# Side-chain preferences at a nanobody interface with a DUF1934 protein

## The starting design

The starting design is a nanobody (VHH) modelled against the strands and adjoining loops of a DUF1934 domain-containing protein from Paenisporosarcina. All structures and binding effects described here are computed rather than measured, and may be mistaken.

Target sequence: MNTKVKVRLKTTIRQPNEEPEIYELWATGTLIEKDETSYLKYAEVQDDKDVNTTVKMGETEALVLRSGGINMRLPFIKDSEQTGSYDSEYGMLMVTTNTRQMTFEQNEHDGHFVVQYDLDVSGQPVGEYTLEFHYTEGSQ

Starting nanobody: EVQLVESGGGLVQPGRSLTLSCAASGFSFFTSASGWYRQAPGKQRELVAAIVVSITKYADSVKGRFTISRDNAKNSIYLQMNSLRPEDTALYYCAAKVIMQPEKYWGQGTQVTVSS

Computed backbone of the complex, before any changes:
Amino acid sequence: MNTKVKVRLKTTIRQPNEEPEIYELWATGTLIEKDETSYLKYAEVQDDKDVNTTVKMGETEALVLRSGGINMRLPFIKDSEQTGSYDSEYGMLMVTTNTRQMTFEQNEHDGHFVVQYDLDVSGQPVGEYTLEFHYTEGSQ
Amino acid sequence: EVQLVESGGGLVQPGRSLTLSCAASGFSFFTSASGWYRQAPGKQRELVAAIVVSITKYADSVKGRFTISRDNAKNSIYLQMNSLRPEDTALYYCAAKVIMQPEKYWGQGTQVTVSS
């Protein structure tokens, strides 16, 4: 089942003794429900390149995939470390997500998916990340 | 309000050294892939040096002469340029891309002129 949605993503990056960095995105997208799994898909433009995002949402595991102008794979398993990748402008980087919290709540008209994790890049701790996805039915 | 502010450019004689600085506000170099680019008149902008976390990368033309570094306490990156040559003459830009985010920021540039 495919439902048109408005998507809001809030990314919060925290480092010791620093103010949080907050990044927000609004897009239109599609909620896809298949085999009891919910997927959120949306597109954005960055530097004149399309970026397509797919989020597999769940209460215990999740996946964020981005392709196009940004290429990355972030797997999440609640209370666990997972290895992903980020194709930076300066080369492919191996990343590690250490997931602390993961919640997924959905009703008939909207959904809220949150994952909080520590990020390592090439074995170096870089900070605590929180991804908050909100989506609501309707794109008009 | 994101800013990247370059400084340290100027006119120098061949064989001398300069240090460029770039200070950031509104985001962190810690969580960014960042570096220095340069553009000479009539040429394409090119990567000079980059740093992401602990990994550095250099253009072949500057290896062994230029060194990029990051000072996390000052939220700044630096380019130490040694043994400068006339062909290093260019407008030097600081740039940063937040890791795994679409945000990319550019400074306005600082001129380096290597001439007698």

Numbering runs sequentially along each chain and follows no antibody scheme. The binder's CDR3 lies across the strands, where its M100 meets target M72, L74, Y86 and L119 and makes a backbone hydrogen bond to target R66. CDR1 sits by target I13, Q15 and E21, while CDR2 reaches target L93, V121 and Q124. Binder A33, Y37, L47 and A50 gather around Y90 in a target loop.

Each candidate is built on, and compared with, the best design so far, called the template. All mutations are in the binder.

## T31Q/A33Y/S34V/E103S

The candidate T31Q/A33Y/S34V/E103S is predicted to be strongly deleterious. In CDR1, Q31 trades packing on target I13, Q15 and V126 for a hydrogen bond to E21, while Y33 spreads over target Y86, S88, Y90 and L93. V34 makes no lasting contact, and S103 in CDR3 largely releases target Y23. The lost packing may outweigh what the tyrosine adds, although no mutation is isolated.

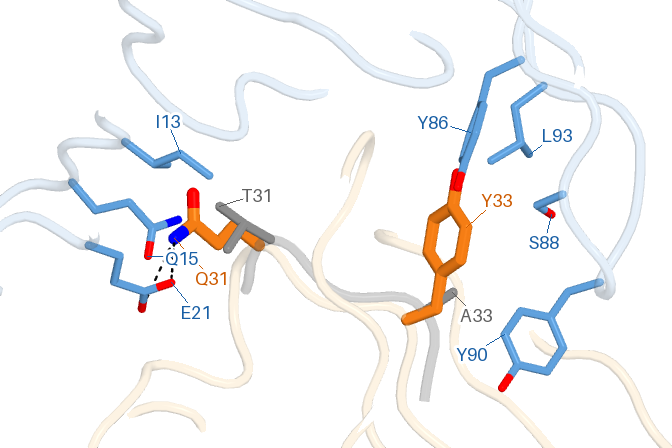
T31Q and A33Y near target I13, Q15, E21, Y86 and Y90, with old side chains in gray, new ones in orange and target residues in blue. Each close-up shows one of several predicted models, with close polar atoms joined by dashes; the text counts only contacts that most of the models share.

## F27P/S54E

Together, F27P/S54E are predicted to be deleterious. Before and after mutation, position 27 in CDR1 only grazes target E21 and Y23, as position 54 in CDR2 does target Q124. These contacts do not explain the result, though proline may restrict the shape of CDR1.

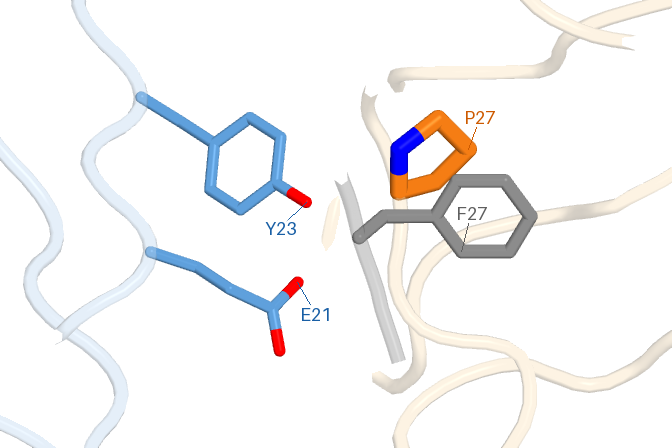
F27P beside target E21 and Y23.

## F30S/V53L/M100L/Y105T

The combination F30S/V53L/M100L/Y105T is predicted to be deleterious. L100 keeps the methionine's partners and adds target Y129, and L53 extends to target V126. S30 hydrogen-bonds to target Q15 as binder S28 stops doing so, while T105 and binder E103 lose contact with target Y23. Losses at these edges could be responsible, so the effect of leucine at 100 remains uncertain.

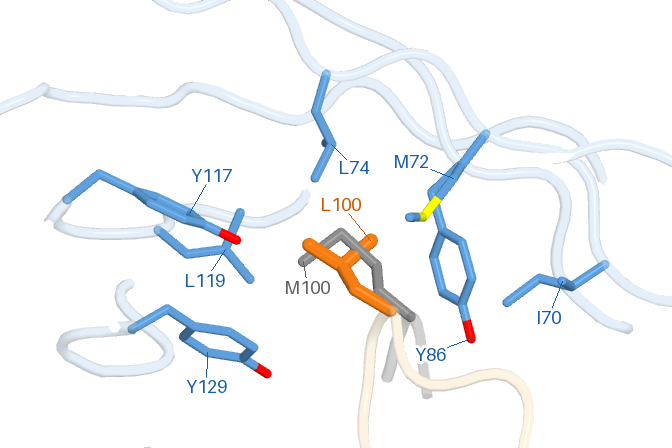
M100L among target M72, L74, Y86, L119 and Y129.

## S34V/A50Y/S54Q/M100Y

S34V/A50Y/S54Q/M100Y is predicted to be severely deleterious. The nanobody cannot be placed reliably on the target, so its new contacts are unknown. In the template, A50 rests against target Y90 and M100 occupies a hydrophobic pocket, and a tyrosine could plausibly crowd either site.

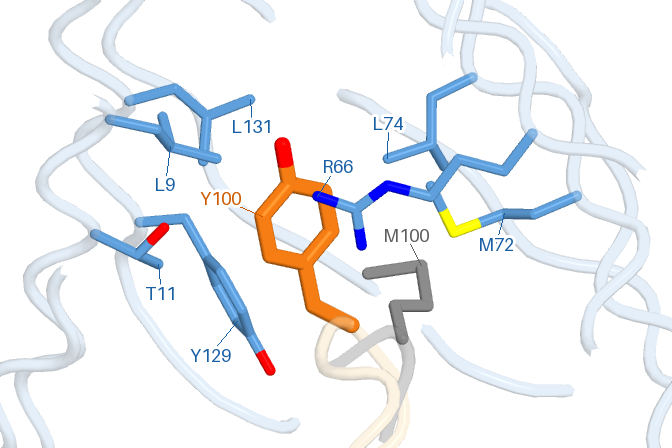
M100Y shown with target R66, M72, L74 and Y129.

## E103Y

Alone, E103Y in CDR3 is predicted to be deleterious. The tyrosine preserves the glutamate's packing on target Y23, adds target Q46 and hydrogen-bonds to the backbone of target E24. Meanwhile, binder K97 leaves target E89 for G69 and I70. That rearrangement may carry a cost, but the local gains offer no explanation for the decline.

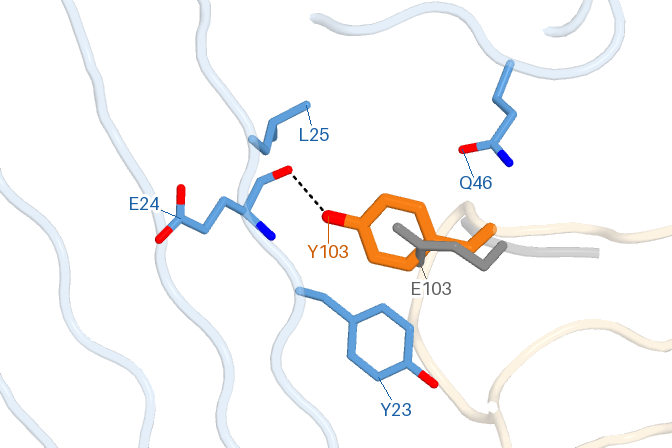
E103Y beside target Y23, E24, L25 and Q46.

## G35Y/A50T/V53G/S54Y

For G35Y/A50T/V53G/S54Y, the effect is predicted to be strongly deleterious. In CDR2, G53 gives up most of the valine's packing on target V121 and Q124, although Y54 engages target G123 and Q124. T50 stays on target Y90 and Y35 reaches target E89, but binder Y37 loses its hydrogen bond to Y90. Added bulk may disturb the fit around this target loop.

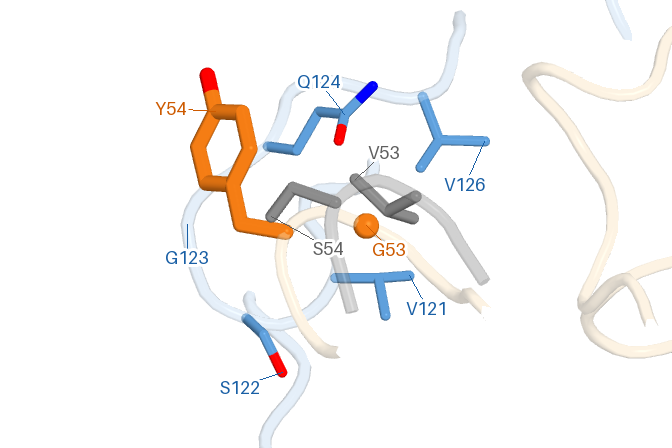
S54Y and V53G near target V121, G123 and Q124.

## I99L/Q101L

The CDR3 pair I99L/Q101L is predicted to be beneficial and becomes the template. L99 retains target Y86, adds target V126 and makes a backbone hydrogen bond to target Y129. Whereas Q101 rested only on target T11, L101 also reaches Y23 and Y129, whose rings probably suit a leucine better than a polar amide. Elsewhere, binder T31 and S54 gain hydrogen bonds to target E21 and Q124, and binder K97 forms a salt bridge with target E89. Neither leucine can be credited separately.

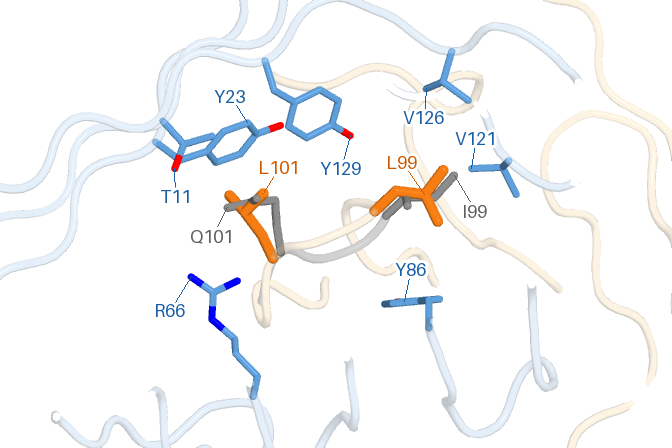
Q101L and I99L among target T11, Y23, Y86, V126 and Y129.

## M100F

The single mutation M100F is predicted to be strongly deleterious. Phenylalanine keeps most of the pocket contacts but exchanges target Y129 for V121, and binder T31 and S54 lose their new hydrogen bonds. A rigid ring appears to fit less well than flexible methionine, perhaps shifting the neighbouring loops.

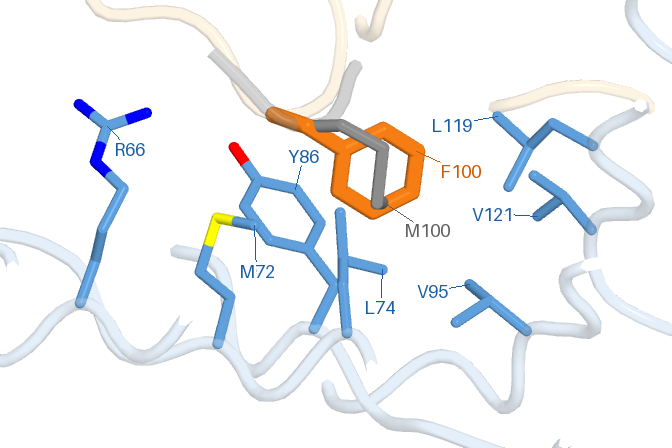
M100F among target M72, L74, Y86, V95, L119 and V121.

## S28W/I55L/A95F/L101D

This candidate, S28W/I55L/A95F/L101D, is predicted to be highly deleterious. D101 keeps target Y23 but loses T11 and Y129, and a carboxylate is probably costly to shield from water here. W28 reaches target E18 but forfeits the serine's hydrogen bond to target Q15. New packing by L55 on target G91 and L93, and by F95 on target Y90, does not compensate.

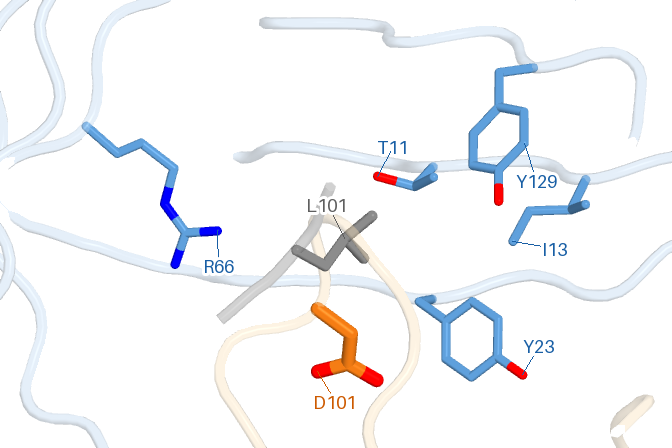
L101D near target T11, Y23 and Y129.

## A33V/V98W/L99F/E103H

Combining A33V/V98W/L99F/E103H is predicted to be strongly deleterious. V33 remains on target Y90, but F99 exchanges target Y86 for V121, and H103 only skims target Y23. W98 leaves Y23 for target I13, Q15 and E21, where CDR1 sits. Binder S28 loses both its hydrogen bonds, suggesting that the tryptophan competes with CDR1 for this surface.

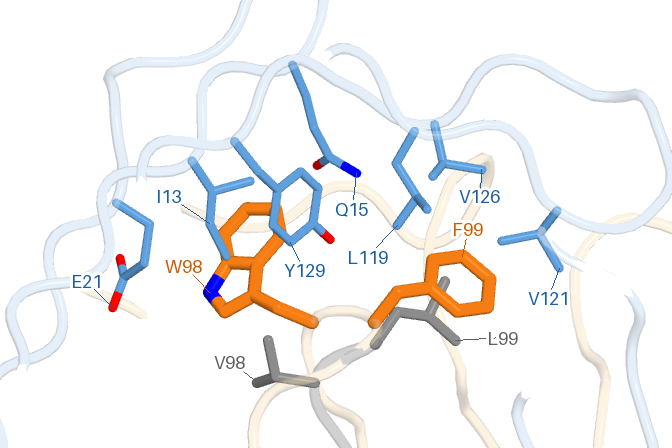
L99F and V98W near target I13, Q15, E21, V121 and V126.

## G35M/I55V/A95M/M100W

G35M/I55V/A95M/M100W is predicted to be severely deleterious. W100 gains target V121 but loses L74, consistent with a ring too bulky to sit as methionine does. M35 meets target Y90, while binder A33 loses that contact and binder Y37 loses its hydrogen bond to target E89. V55 settles on target L93, and M95 has no stable partner. Crowding at either the pocket or the loop could contribute.

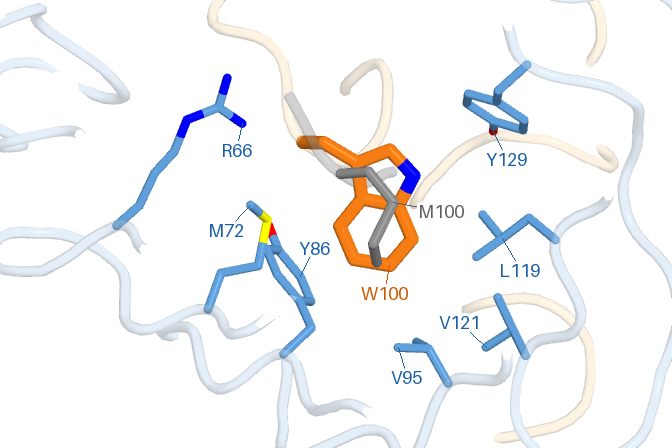
M100W among target M72, Y86, V95, L119, V121 and Y129.

## F30Y

In CDR1, F30Y is predicted to be beneficial and is carried forward. The ring stays on target V126 and gives up packing on Q15, while the residue gains a hydrogen bond to the backbone of target P125. Since the mutation adds only a hydroxyl, this bond is the likely source of the gain, despite the loss of the backbone hydrogen bond from binder S28 to target E21.

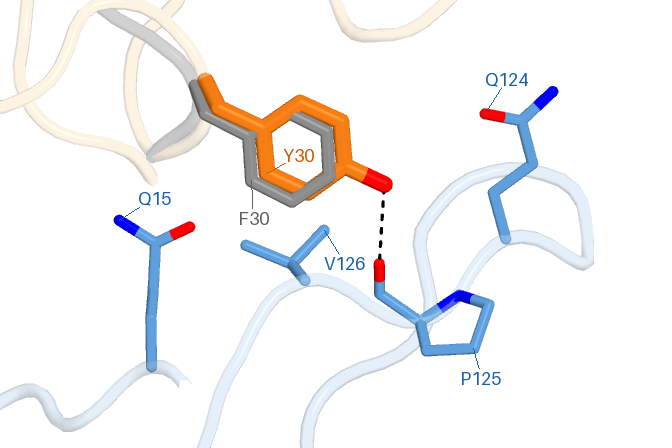
F30Y beside target Q15, Q124, P125 and V126.

## T31H/L99M

The pair T31H/L99M is predicted to be strongly deleterious. H31 keeps the hydrogen bond to target E21 but leaves Q15, and M99 adds target V121 to the leucine's contacts. Binder S28 also loses target Q15, and binder E103 loses target Y23. Histidine may fit poorly where the smaller threonine sat, though these changes only partly explain so large a decline.

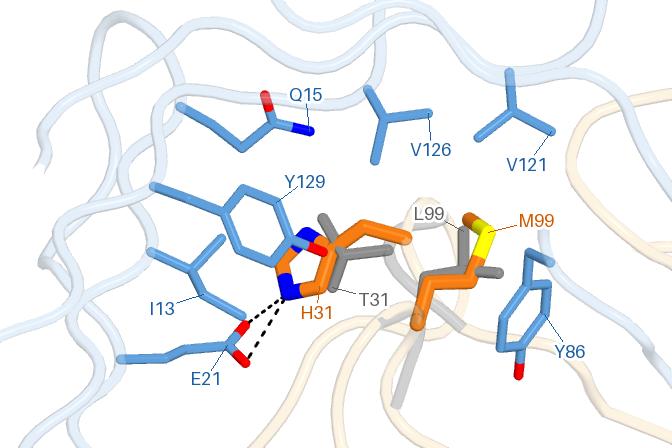
T31H and L99M among target I13, Q15, E21, Y86 and V126.

## K57N/V98P

K57N/V98P is predicted to be neutral, and the template is unchanged. Position 57 in CDR2 stays at the fringe of target Y90, and P98 rests on target Y23 as valine did. Elsewhere, some packing on target Y90 and Y129 is lost, perhaps offset as binder S28 regains target E21 and binder Y105 meets target Y23.

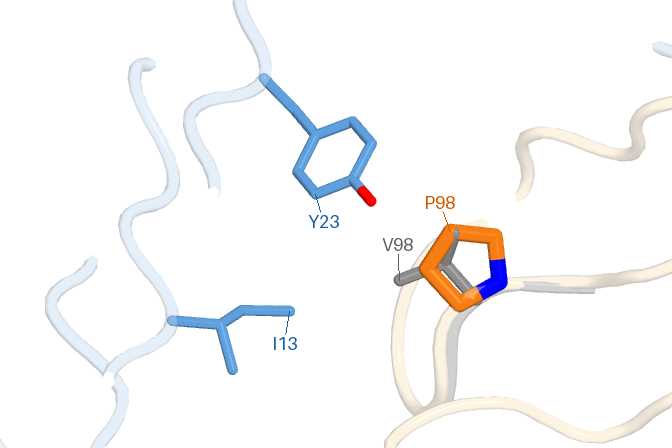
V98P beside target I13 and Y23.

## S34N/K57N/P102T/K104E

The candidate S34N/K57N/P102T/K104E is predicted to be beneficial, and all four mutations enter the template. Where P102 only packed against target E44, Q46, V51 and R66, T102 hydrogen-bonds to E44 and, through its backbone, to Q46. Threonine offers a hydroxyl and a backbone NH, both absent in proline, which may suit this polar patch.

E104 gives up the lysine's salt bridge to target E89, but lies against target Q46 and hydrogen-bonds to the backbone of target D47, despite their like charges. Binder framework residue R45 gains a salt bridge to D47. N34 and N57 only brush target Y90, so the CDR3 changes seem the likelier contributors, although neither is tested alone.

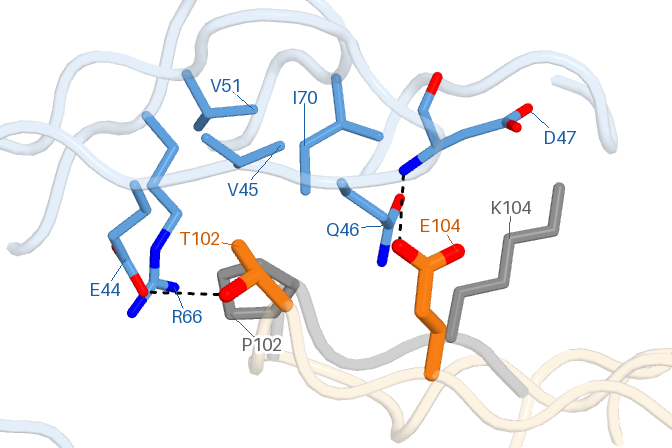
P102T and K104E near target E44, Q46, D47, V51 and R66.

## N57D

The effect of N57D is predicted to be neutral, and it is not retained. Asparagine scarcely reaches target Y90 and aspartate has no lasting contact, so the added charge probably stays in solvent.

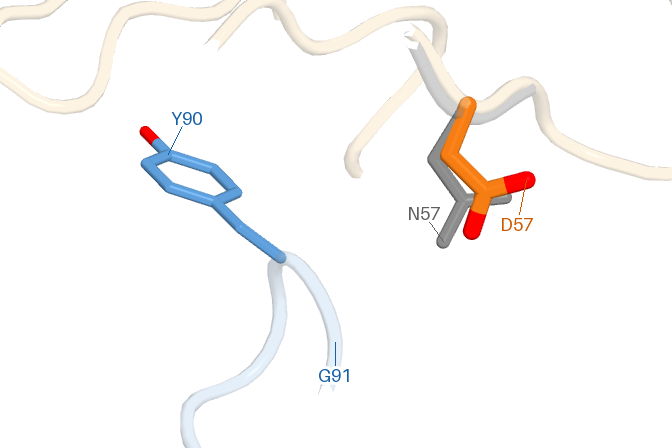
N57D near target Y90 and G91.

## L99D

By itself, L99D is predicted to be strongly deleterious. Aspartate loses the leucine's packing on target Y86 and V126 and its backbone hydrogen bond to target Y129. Binder L101 also leaves Y129, and binder K97 loses target Q46 and D47. A short, charged side chain on this hydrophobic surface appears to loosen much of CDR3.

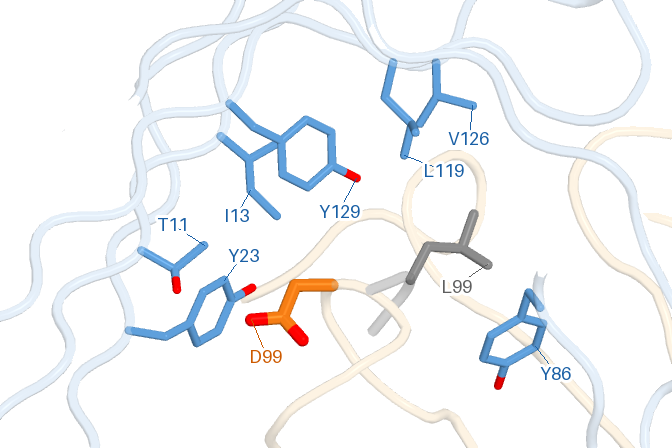
L99D among target I13, Y23, Y86, V126 and Y129.

## L101W

The mutation L101W is predicted to be deleterious. Tryptophan keeps target T11 and Y23 and extends to L9, E24 and L25, but abandons Y129. Binder K97 and E104 lose their bonds to target D47, suggesting that the large ring is accommodated at the expense of the surrounding loop.

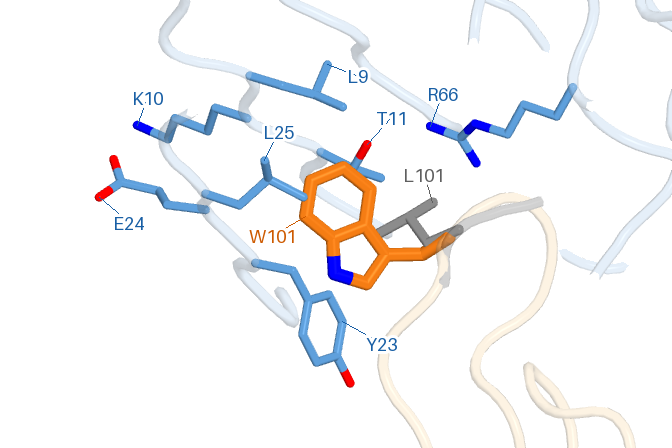
L101W beside target L9, T11, Y23, E24 and L25.

## The final design and what the target favors

The best design carries F30Y/S34N/K57N/I99L/Q101L/P102T/K104E. It is predicted to be far better than the starting nanobody, and its interface is modelled with confidence.

Final nanobody: EVQLVESGGGLVQPGRSLTLSCAASGFSFYTSANGWYRQAPGKQRELVAAIVVSITNYADSVKGRFTISRDNAKNSIYLQMNSLRPEDTALYYCAAKVLMLTEEYWGQGTQVTVSS

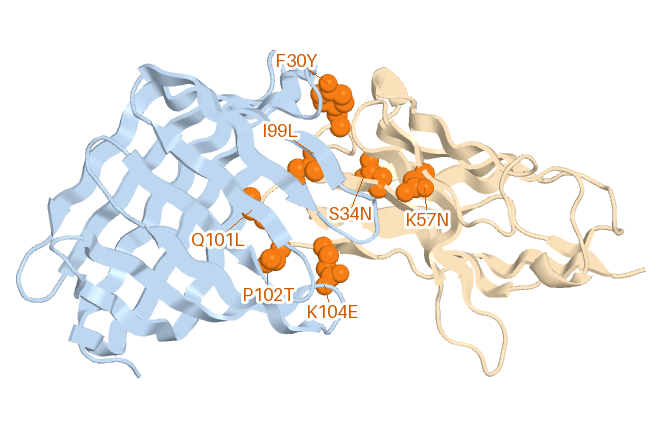
The final complex, with the target in pale blue, the binder in pale orange and side chains that differ from the start as orange spheres.

The predictions favor a hydrophobic, non-aromatic centre in CDR3. Binder L99, M100 and L101 together cover target T11, Y23, L74, Y86, V95, L119, V126 and Y129, with backbone hydrogen bonds to target R66 and Y129. Single mutations argue against aspartate at 99, phenylalanine at 100 and tryptophan at 101, and every candidate that replaces M100 fares worse.

Around this centre, the predictions favor side chains that can hydrogen-bond. The clearest case is binder Y30, which pairs aromatic packing with a bond to the target backbone. Small polar residues at binder 28 and 31 suit target Q15 and E21, while binder T102 and E104, supported only as part of a group, engage target E44, Q46 and D47. Binder R45 and K97 supply positive charge opposite target D47, and K97 also pairs with target E89. Binder Y37 holds target E89 and Y90, with small residues nearby at 33, 35 and 50, whereas position 57 tolerates the polar alternatives tried.

The predictions disfavor acidic or aromatic side chains at binder 99 to 101 and, less certainly, added bulk around target Y90 or replacement of binder E103. Larger side chains often touch more of the target yet fare worse, so the favored residue is one that fits its site while preserving most of its neighbours' contacts.